Q: What surface does this binder cover?

A: A mostly helical face of YerC/YecD, a TrpR-like protein from Bacillota, along with a short loop and the end of the chain. The binder is a nanobody. Every structure and outcome here is computed rather than observed in an experiment.

Q: Here are the sequences, each numbered straight along its chain, without antibody numbering.

Target: MKKELHHSGSEAFYETVLKLKDADECRHFFEDICSAHELRTIEQRFQLLYLLTCGNSYSEIEAETGASSATISRASRQLNNSHCGIAGIIARSAK

Starting nanobody: QVKLQESGGGLVQPGESLTLSCAVSVRGFILYKMGWYRQAPGKQREMVASIIGTIILNYLDSVKGRFTVSRDNTKNTVKLQMNSLKPEDTAIYYCNAHNLFSYDREEYWGQGTQVTVSS

Here is the predicted structure of the unmutated complex.
Amino acid sequence: MKKELHHSGSEAFYETVLKLKDADECRHFFEDICSAHELRTIEQRFQLLYLLTCGNSYSEIEAETGASSATISRASRQLNNSHCGIAGIIARSAK
Amino acid sequence: QVKLQESGGGLVQPGESLTLSCAVSVRGFILYKMGWYRQAPGKQREMVASIIGTIILNYLDSVKGRFTVSRDNTKNTVKLQMNSLKPEDTAIYYCNAHNLFSYDREEYWGQGTQVTVSS
């Protein structure tokens, strides 16, 4: 089994995430378990995936977020190779 | 900081059309969910349409098929095309901007534009 996927507490972690009650509790949970750098990285990735899913062009995203074209291209490839259909999850949540 | 200015309201006959426009003064316009809300006398303000990016659209059931929301990210504008207007659509229409990525859930409103459909 790959080291990155199901190390100690993987099941407990995801089951706990499913129990978070609202956005404030969720934010505090991740603030408690992530370094500031880790959280910013995750949030930036999510932002790029979100904006791409919502129909924004690379040039729009580059101009408004400051992300490099290489970073945006990587996020676009992640959408194409997504394990869980993250574009569908984002679209469902955006409504 | 963020300024929204609606235009395009007026008095029309049933069955006619109007286009509302909202000019948005903001940096990072694409980071905002844009919406149109309306408030008729004696009623609560209700969402009419919303748009995230250019393709994530949501509509109040009673206007679906008649109203179309769109945005132009190069001009920082949002439009509401209102077709087949009915007396029930009479209200003050407000443009709304909601920052999708701020922790403080920044939300901004225009001053509104009156739409009156004669009965």

Each mutant modifies the current lead, initially this nanobody. Does Ile55Val/Phe101His undermine what the lead does well?

A: Yes, it is predicted to. In CDR2, Val55 keeps the target's Cys54 but loses Gly55. In CDR3, Phe101 lies against the target's Gln47, Tyr50 and Leu51, whereas the smaller, more polar histidine reaches only Tyr50. Other contacts shift too, and either mutation could be responsible.

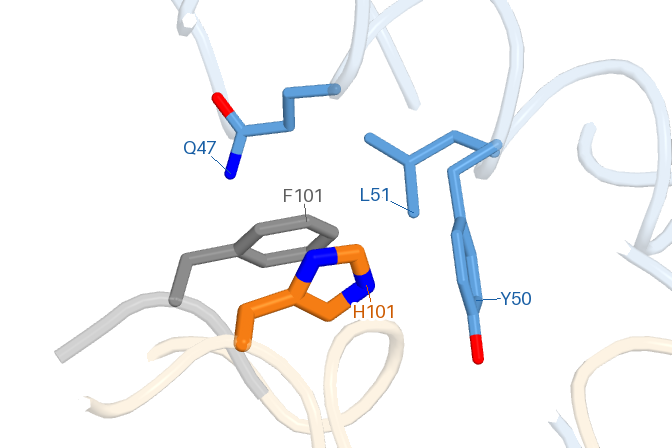
Phe101His beside the target's Gln47, Tyr50 and Leu51, with the old side chain gray, the new one orange and target residues blue. Each close-up shows one of several predicted models, with close polar atoms joined by dashes; a bond that most other predictions lack is treated as absent in the text.

Q: Is Phe29Thr harmful or helpful?

A: Harmful, the prediction says. This CDR1 phenylalanine only grazes the target's Glu64, and threonine makes no lasting contact. CDR2 gains the target's Tyr50 but loses contacts with Cys54, Gly55 and Ala94, so the ring may help by supporting the binder's loops.

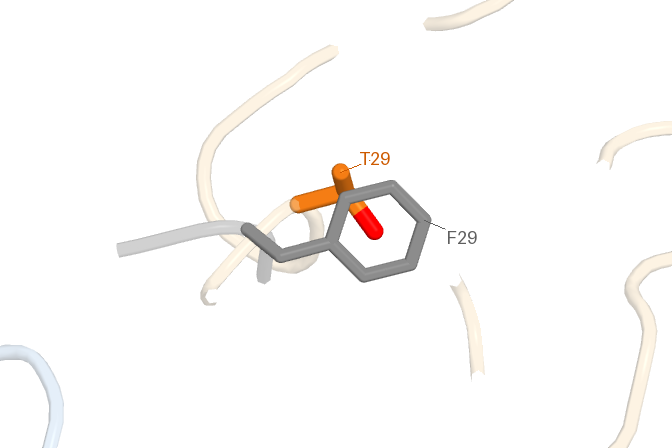
Phe29Thr, with no target residue near enough to draw.

Q: Does Gly28Asn/Phe101Leu lose or gain affinity?

A: It loses a great deal of predicted affinity. The lead's Gly28 backbone hydrogen-bonds to the target's Glu64, and Phe101 covers Gln47, Tyr50 and Leu51. The mutant has no reliable placement, so its contacts cannot say which change matters.

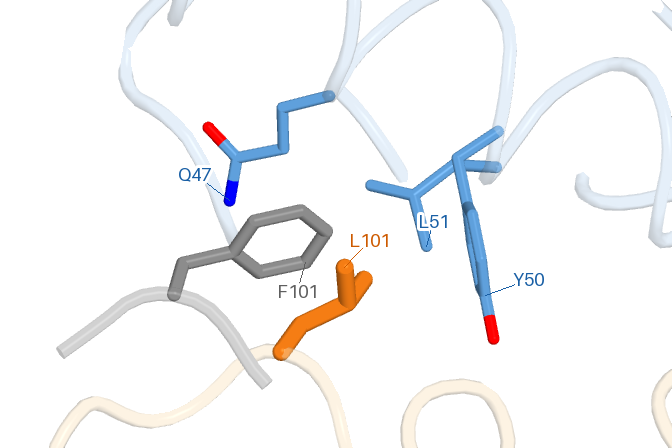
Phe101Leu with the target's Gln47, Tyr50 and Leu51.

Q: Does Phe29Tyr/Phe101Tyr undermine the lead?

A: Yes, severely, in the model. Each ring gains a hydroxyl, one near the target's Glu64 and the other by Tyr50 and Leu51. Burying an unpaired hydroxyl can be costly, but with no dependable pose that remains a guess.

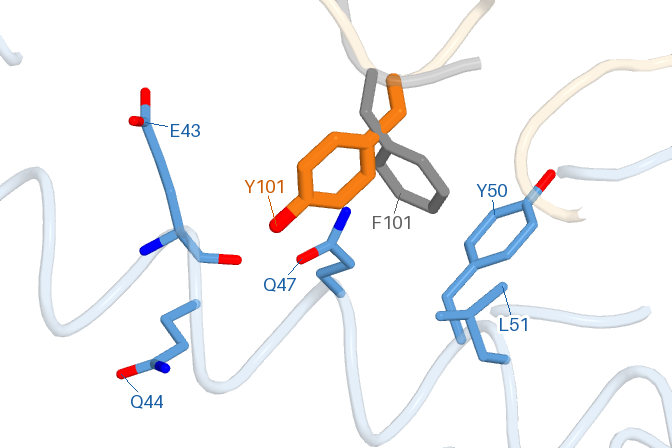
Phe101Tyr, overlaid on the earlier design's pose, near the target's Gln47, Tyr50 and Leu51.

Q: Does Gly53Trp hurt or help?

A: It is expected to hurt badly. The binder's Gly53, in CDR2, just brushes the target's Cys54 and Asn56, and with tryptophan no convincing complex forms. There is probably no room for so large a side chain, or the loop needs glycine's flexibility.

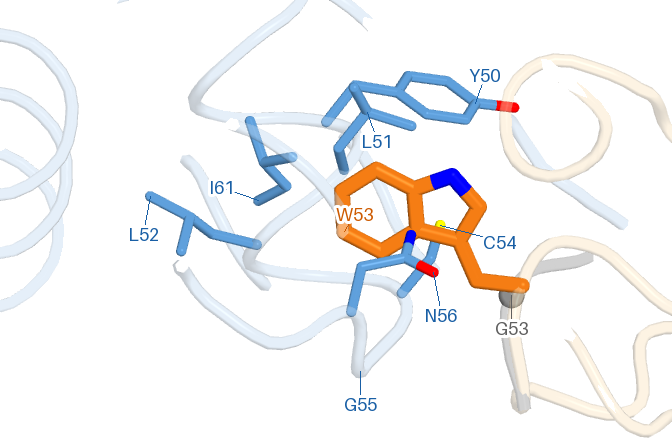
Gly53Trp, overlaid on the earlier design's pose, near the target's Cys54, Gly55 and Asn56.

Q: Is affinity lost or gained with Ile52Ala?

A: Gained, by prediction. Ile52 in CDR2 rests against the target's Cys54 and Ala94, which alanine hardly reaches. However, the binder's Lys33 now hydrogen-bonds to the target backbone at Ala94 and Lys95, and its Thr54 to the backbone at Gly55. Removing bulk seems to let the surfaces settle together. This becomes the current lead.

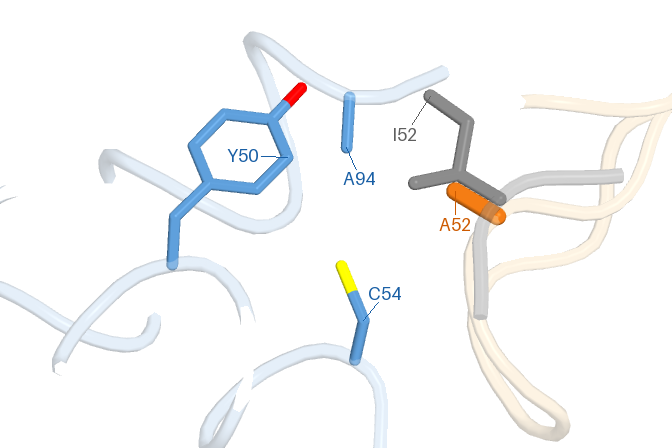
Ile52Ala with the target's Tyr50, Cys54 and Ala94.

Q: Does Ile30Tyr/Ile55Phe undermine that new lead?

A: Yes, the computed loss is large. Ile30 in CDR1 nestles among the target's Leu51, Asn56, Glu60, Ile61 and Glu64, while Ile55 lies against Cys54 and Gly55 and shares a backbone hydrogen bond with Cys54. The mutant's placement is uncertain; either ring may be too bulky.

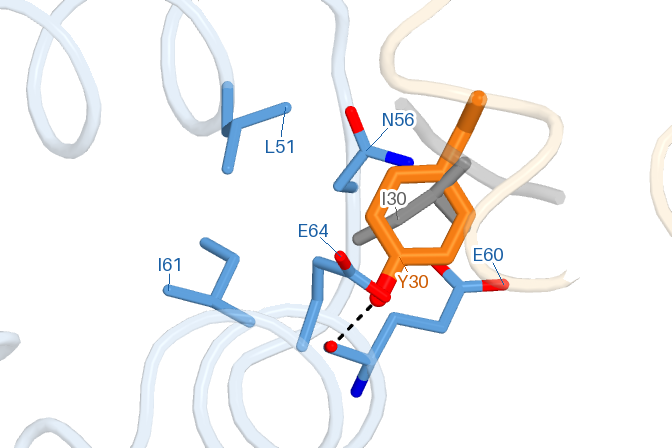
Ile30Tyr among the target's Leu51, Asn56, Glu60, Ile61 and Glu64.

Q: Is Asn58Asp harmful or helpful?

A: Neither, by prediction, so the lead stays. Both CDR2 side chains lean on the target's Lys95, and the added negative charge yields no salt bridge. A new hydrogen bond from the binder's Tyr103 to the target's Glu43 brings no evident benefit.

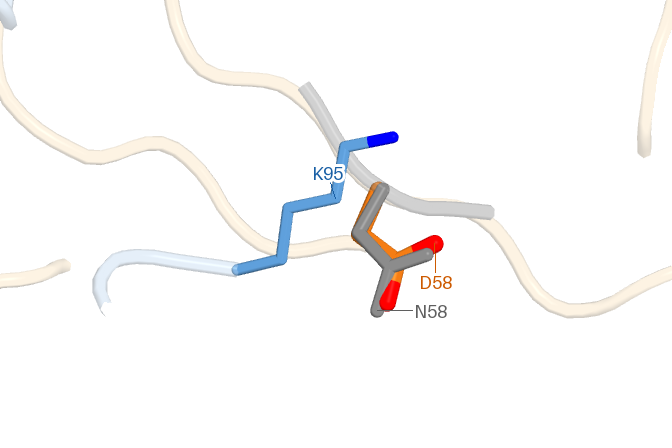
Asn58Asp beside the target's Lys95.

Q: Does Ala52Ser lose or gain affinity?

A: Neither is predicted, and alanine stays. Serine makes firmer contact with the target's Ala94 and hydrogen-bonds to its backbone, but the binder's Lys33 loses its own bond there. The exchange appears to be even.

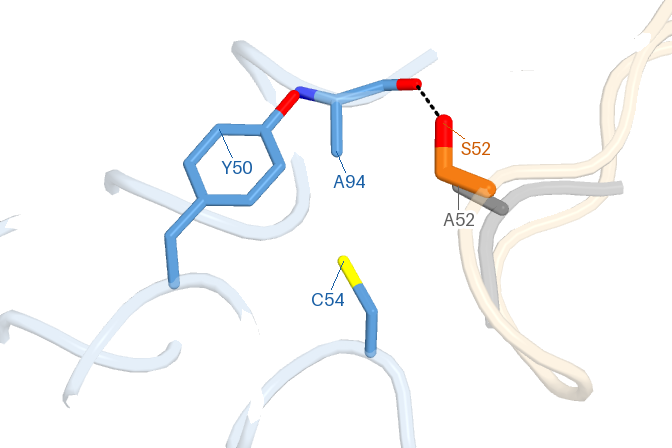
Ala52Ser with the target's Tyr50, Cys54 and Ala94.

Q: Does Gly53Arg/Tyr103Val undermine the lead?

A: Yes, heavily, the model suggests, and no trustworthy pose emerges. Arginine adds bulk near the target's Cys54 and Asn56, while valine removes the CDR3 ring lying against the target's Arg27. Crowding at binder position 53 would fit the tryptophan result, though valine may contribute.

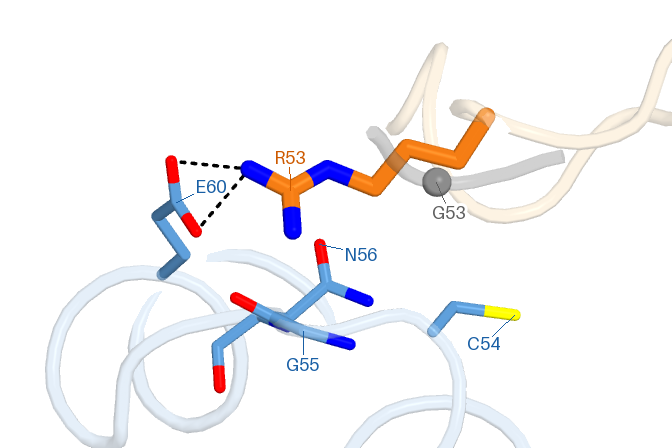
Gly53Arg near the target's Cys54, Gly55, Asn56 and Glu60.

Q: Is Leu57Met/Leu100Val harmful or helpful?

A: Helpful, according to the prediction, and both are carried forward. Met57 in CDR2 skims the target's Lys95 as leucine does, and Val100 in CDR3 keeps the contact with the target's Tyr50. The binder's Arg105 regains a salt bridge to the target's Asp24, seen in the starting design. CDR3 may sit better, but neither mutation can be credited alone.

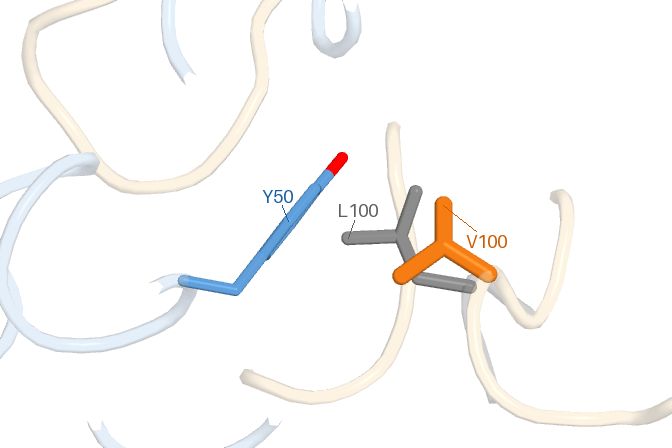
Leu100Val against the target's Tyr50.

Q: Does affinity fall or rise with Ile56Leu?

A: Predicted affinity falls. Ile56 in CDR2 spans the target's Cys54, Ala91, Ala94 and Lys95; leucine keeps only Cys54 and Ala91. The binder's Thr54 also loses its hydrogen bond to the target's Gly55, and Ile55 its bond to Cys54. Isoleucine's branching close to the backbone probably helps hold this stretch in place.

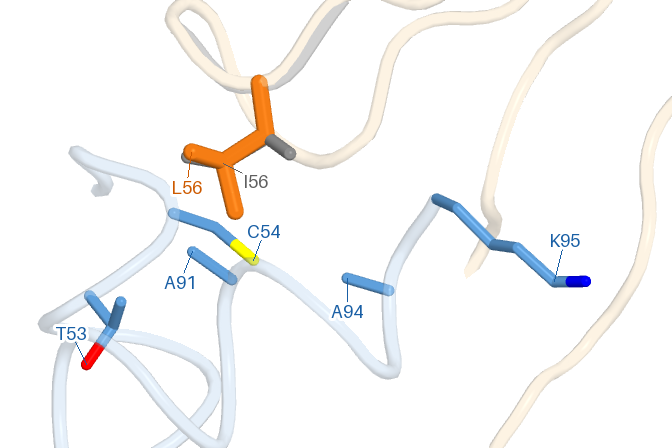
Ile56Leu with the target's Cys54, Ala91, Ala94 and Lys95.

Q: Does Gly28Pro/Thr54Asp undermine the lead?

A: Yes, greatly, as modelled. Proline makes fuller contact with the target's Glu64 than glycine does. Asp54 keeps the backbone pairing with the target's Cys54 but lacks threonine's hydrogen bond to Gly55, and the binder's Ile55 loses its bond to Cys54. A carboxylate is a poor substitute for a hydroxyl donor, though proline could also strain CDR1.

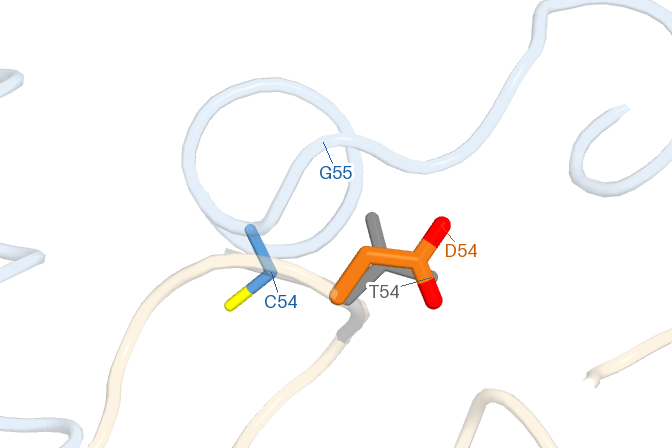
Thr54Asp beside the target's Cys54 and Gly55.

Q: Is Phe101Tyr/Tyr103Glu harmful or helpful?

A: Very harmful, in the prediction. Tyr101 keeps the target's Gln47 but loses Tyr50 and Leu51. Glu103 scarcely meets the target's Arg27, despite their opposite charges, and the binder's Arg105 loses its salt bridge to Asp24. CDR3 seems to loosen, with the blame undivided between the mutations.

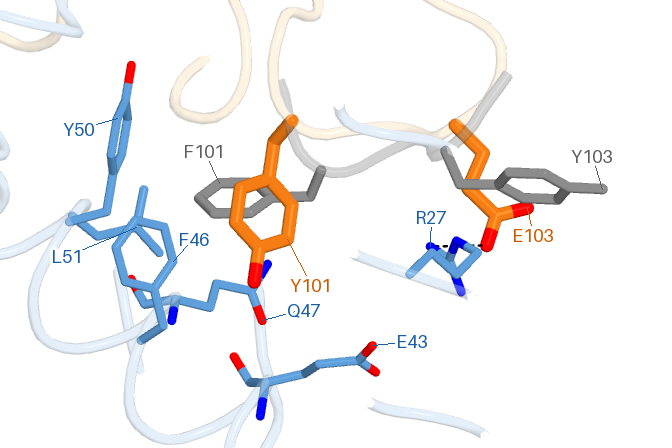
Phe101Tyr/Tyr103Glu with the target's Arg27, Gln47, Tyr50 and Leu51.

Q: Does Leu31Phe/Met34Ile lose or gain affinity?

A: It gains predicted affinity and becomes the current lead. Leu31 in CDR1 only lightly meets the target's Gln47 and Leu51, whereas phenylalanine settles against Leu51, Glu64 and Thr65. Binder position 34 has no stable target contact with either side chain. The ring's wider reach is the visible explanation, but Ile34 could help from within the fold.

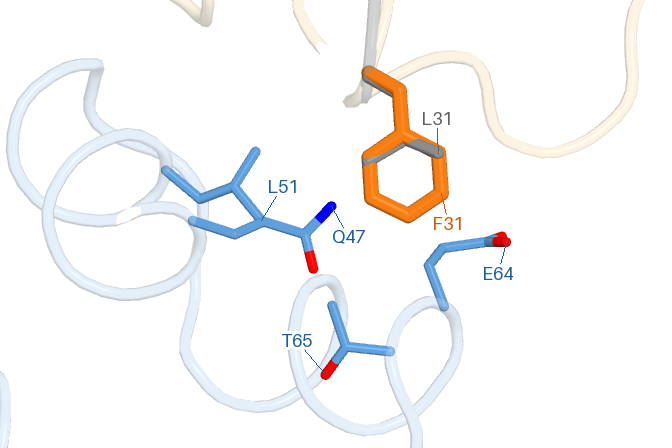
Leu31Phe with the target's Gln47, Leu51, Glu64 and Thr65.

Q: Does Phe31Leu/Ala52Ile undermine this lead?

A: Yes, it is expected to. Leu31 keeps the target's Leu51 but gives up Glu64 and Thr65. Ile52 again presses against the target's Cys54 and Ala94, while the binder's Lys33 loses its hydrogen bonds to Ala94 and Lys95, and Ile56 loses Ala94. This fits the idea that bulk at position 52 holds the surfaces apart, though both reversions may count.

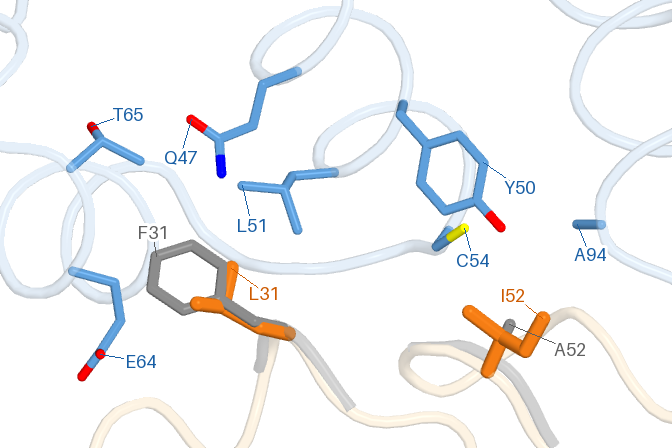
Phe31Leu/Ala52Ile with the target's Leu51, Cys54, Glu64, Thr65 and Ala94.

Q: Does Ile30Met hurt or help?

A: It hurts, by prediction. Methionine meets the same target residues as isoleucine, but the framework's Asn73 loses its hydrogen bond to the target's Glu60. The longer, more flexible side chain may fit less snugly and disturb that neighbour.

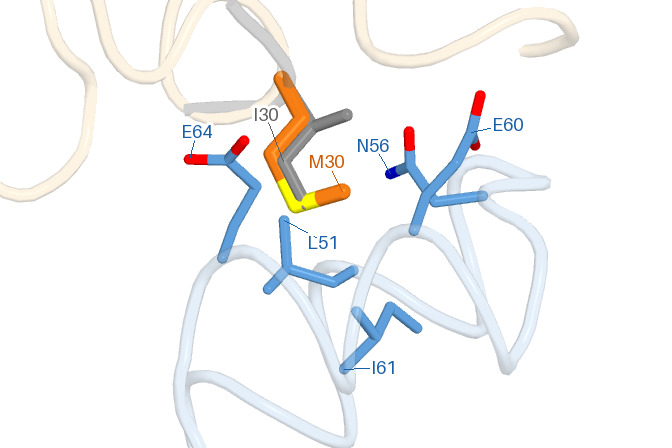
Ile30Met among the target's Leu51, Asn56, Glu60, Ile61 and Glu64.

Q: Is affinity lost or gained with Ile30Leu/Val100Ala?

A: Lost, in the model. Leu30 no longer reaches the target's Leu51, while Ala100 still contacts Tyr50. The binder's Phe31 picks up the target's Gln47, and Phe101 picks up Phe46, apparently without compensating. Isoleucine's shape may matter again, though the smaller alanine could share the cost.

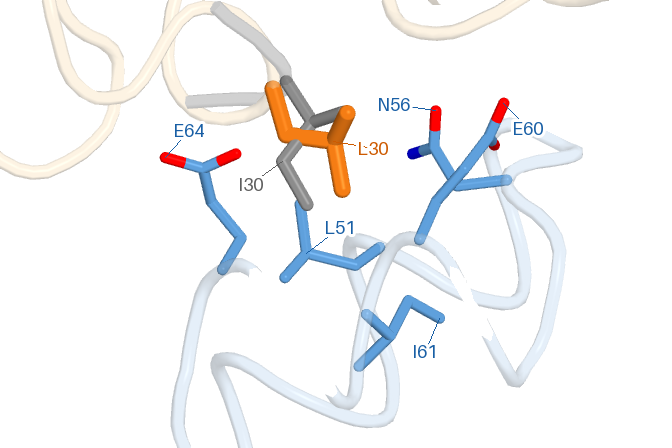
Ile30Leu among the target's Leu51, Asn56, Glu60, Ile61 and Glu64.

Q: Does Ser50Asn/Tyr103Trp undermine the lead?

A: No, it is predicted to keep pace, and the lead stays. Asn50 in CDR2 remains at the fringe of the target's Lys95, like serine. Trp103 lies against the target's Arg27 as tyrosine does, suggesting that either aromatic ring suits the arginine.

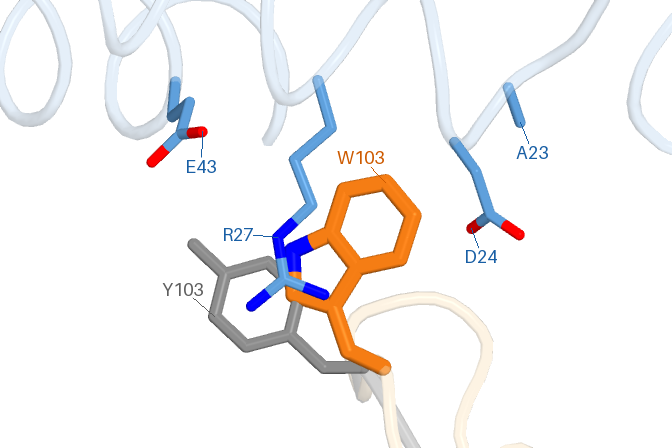
Tyr103Trp near the target's Ala23, Asp24, Arg27 and Glu43.

Q: Which design is best overall?

A: The one carrying Leu31Phe/Met34Ile/Ile52Ala/Leu57Met/Leu100Val. It is predicted to bind far better than the starting nanobody, with a confidently modelled interface.

Final nanobody: QVKLQESGGGLVQPGESLTLSCAVSVRGFIFYKIGWYRQAPGKQREMVASIAGTIIMNYLDSVKGRFTVSRDNTKNTVKLQMNSLKPEDTAIYYCNAHNVFSYDREEYWGQGTQVTVSS

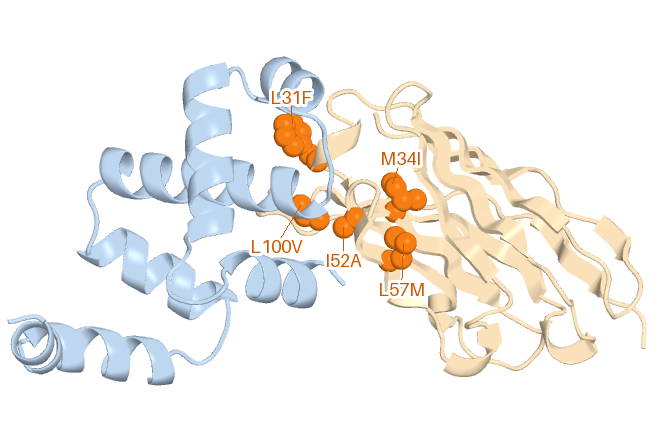
The whole final complex, with the target pale blue, the binder pale orange and side chains that differ from the start as orange spheres.

Q: What does this target want from a binder?

A: The predictions favor closely fitted hydrophobic side chains around the target's Tyr50, Leu51 and Ile61. In CDR1, that means isoleucine at 30 and phenylalanine at 31, with Phe29 as likely support. In CDR3, they favor valine at 100, phenylalanine at 101, an aromatic ring at 103 against the target's Arg27, and Arg105 paired with its Asp24. Several of these preferences rest on paired mutations.

CDR2 does best lying close along the target's Cys54 and Gly55, with alanine or serine at 52, glycine at 53, threonine at 54 and isoleucines at 55 and 56. That arrangement appears to let the binder's Lys33 reach the target backbone at Ala94 and Lys95, while the framework's Asn73 hydrogen-bonds to the target's Asn56 and Glu60.

The predictions argue against bulk at binder positions 52 and 53, and against replacing Ile30 or Ile56 even with similar hydrophobic residues. Every mutant that replaces Phe101 also fares worse, though always alongside another change.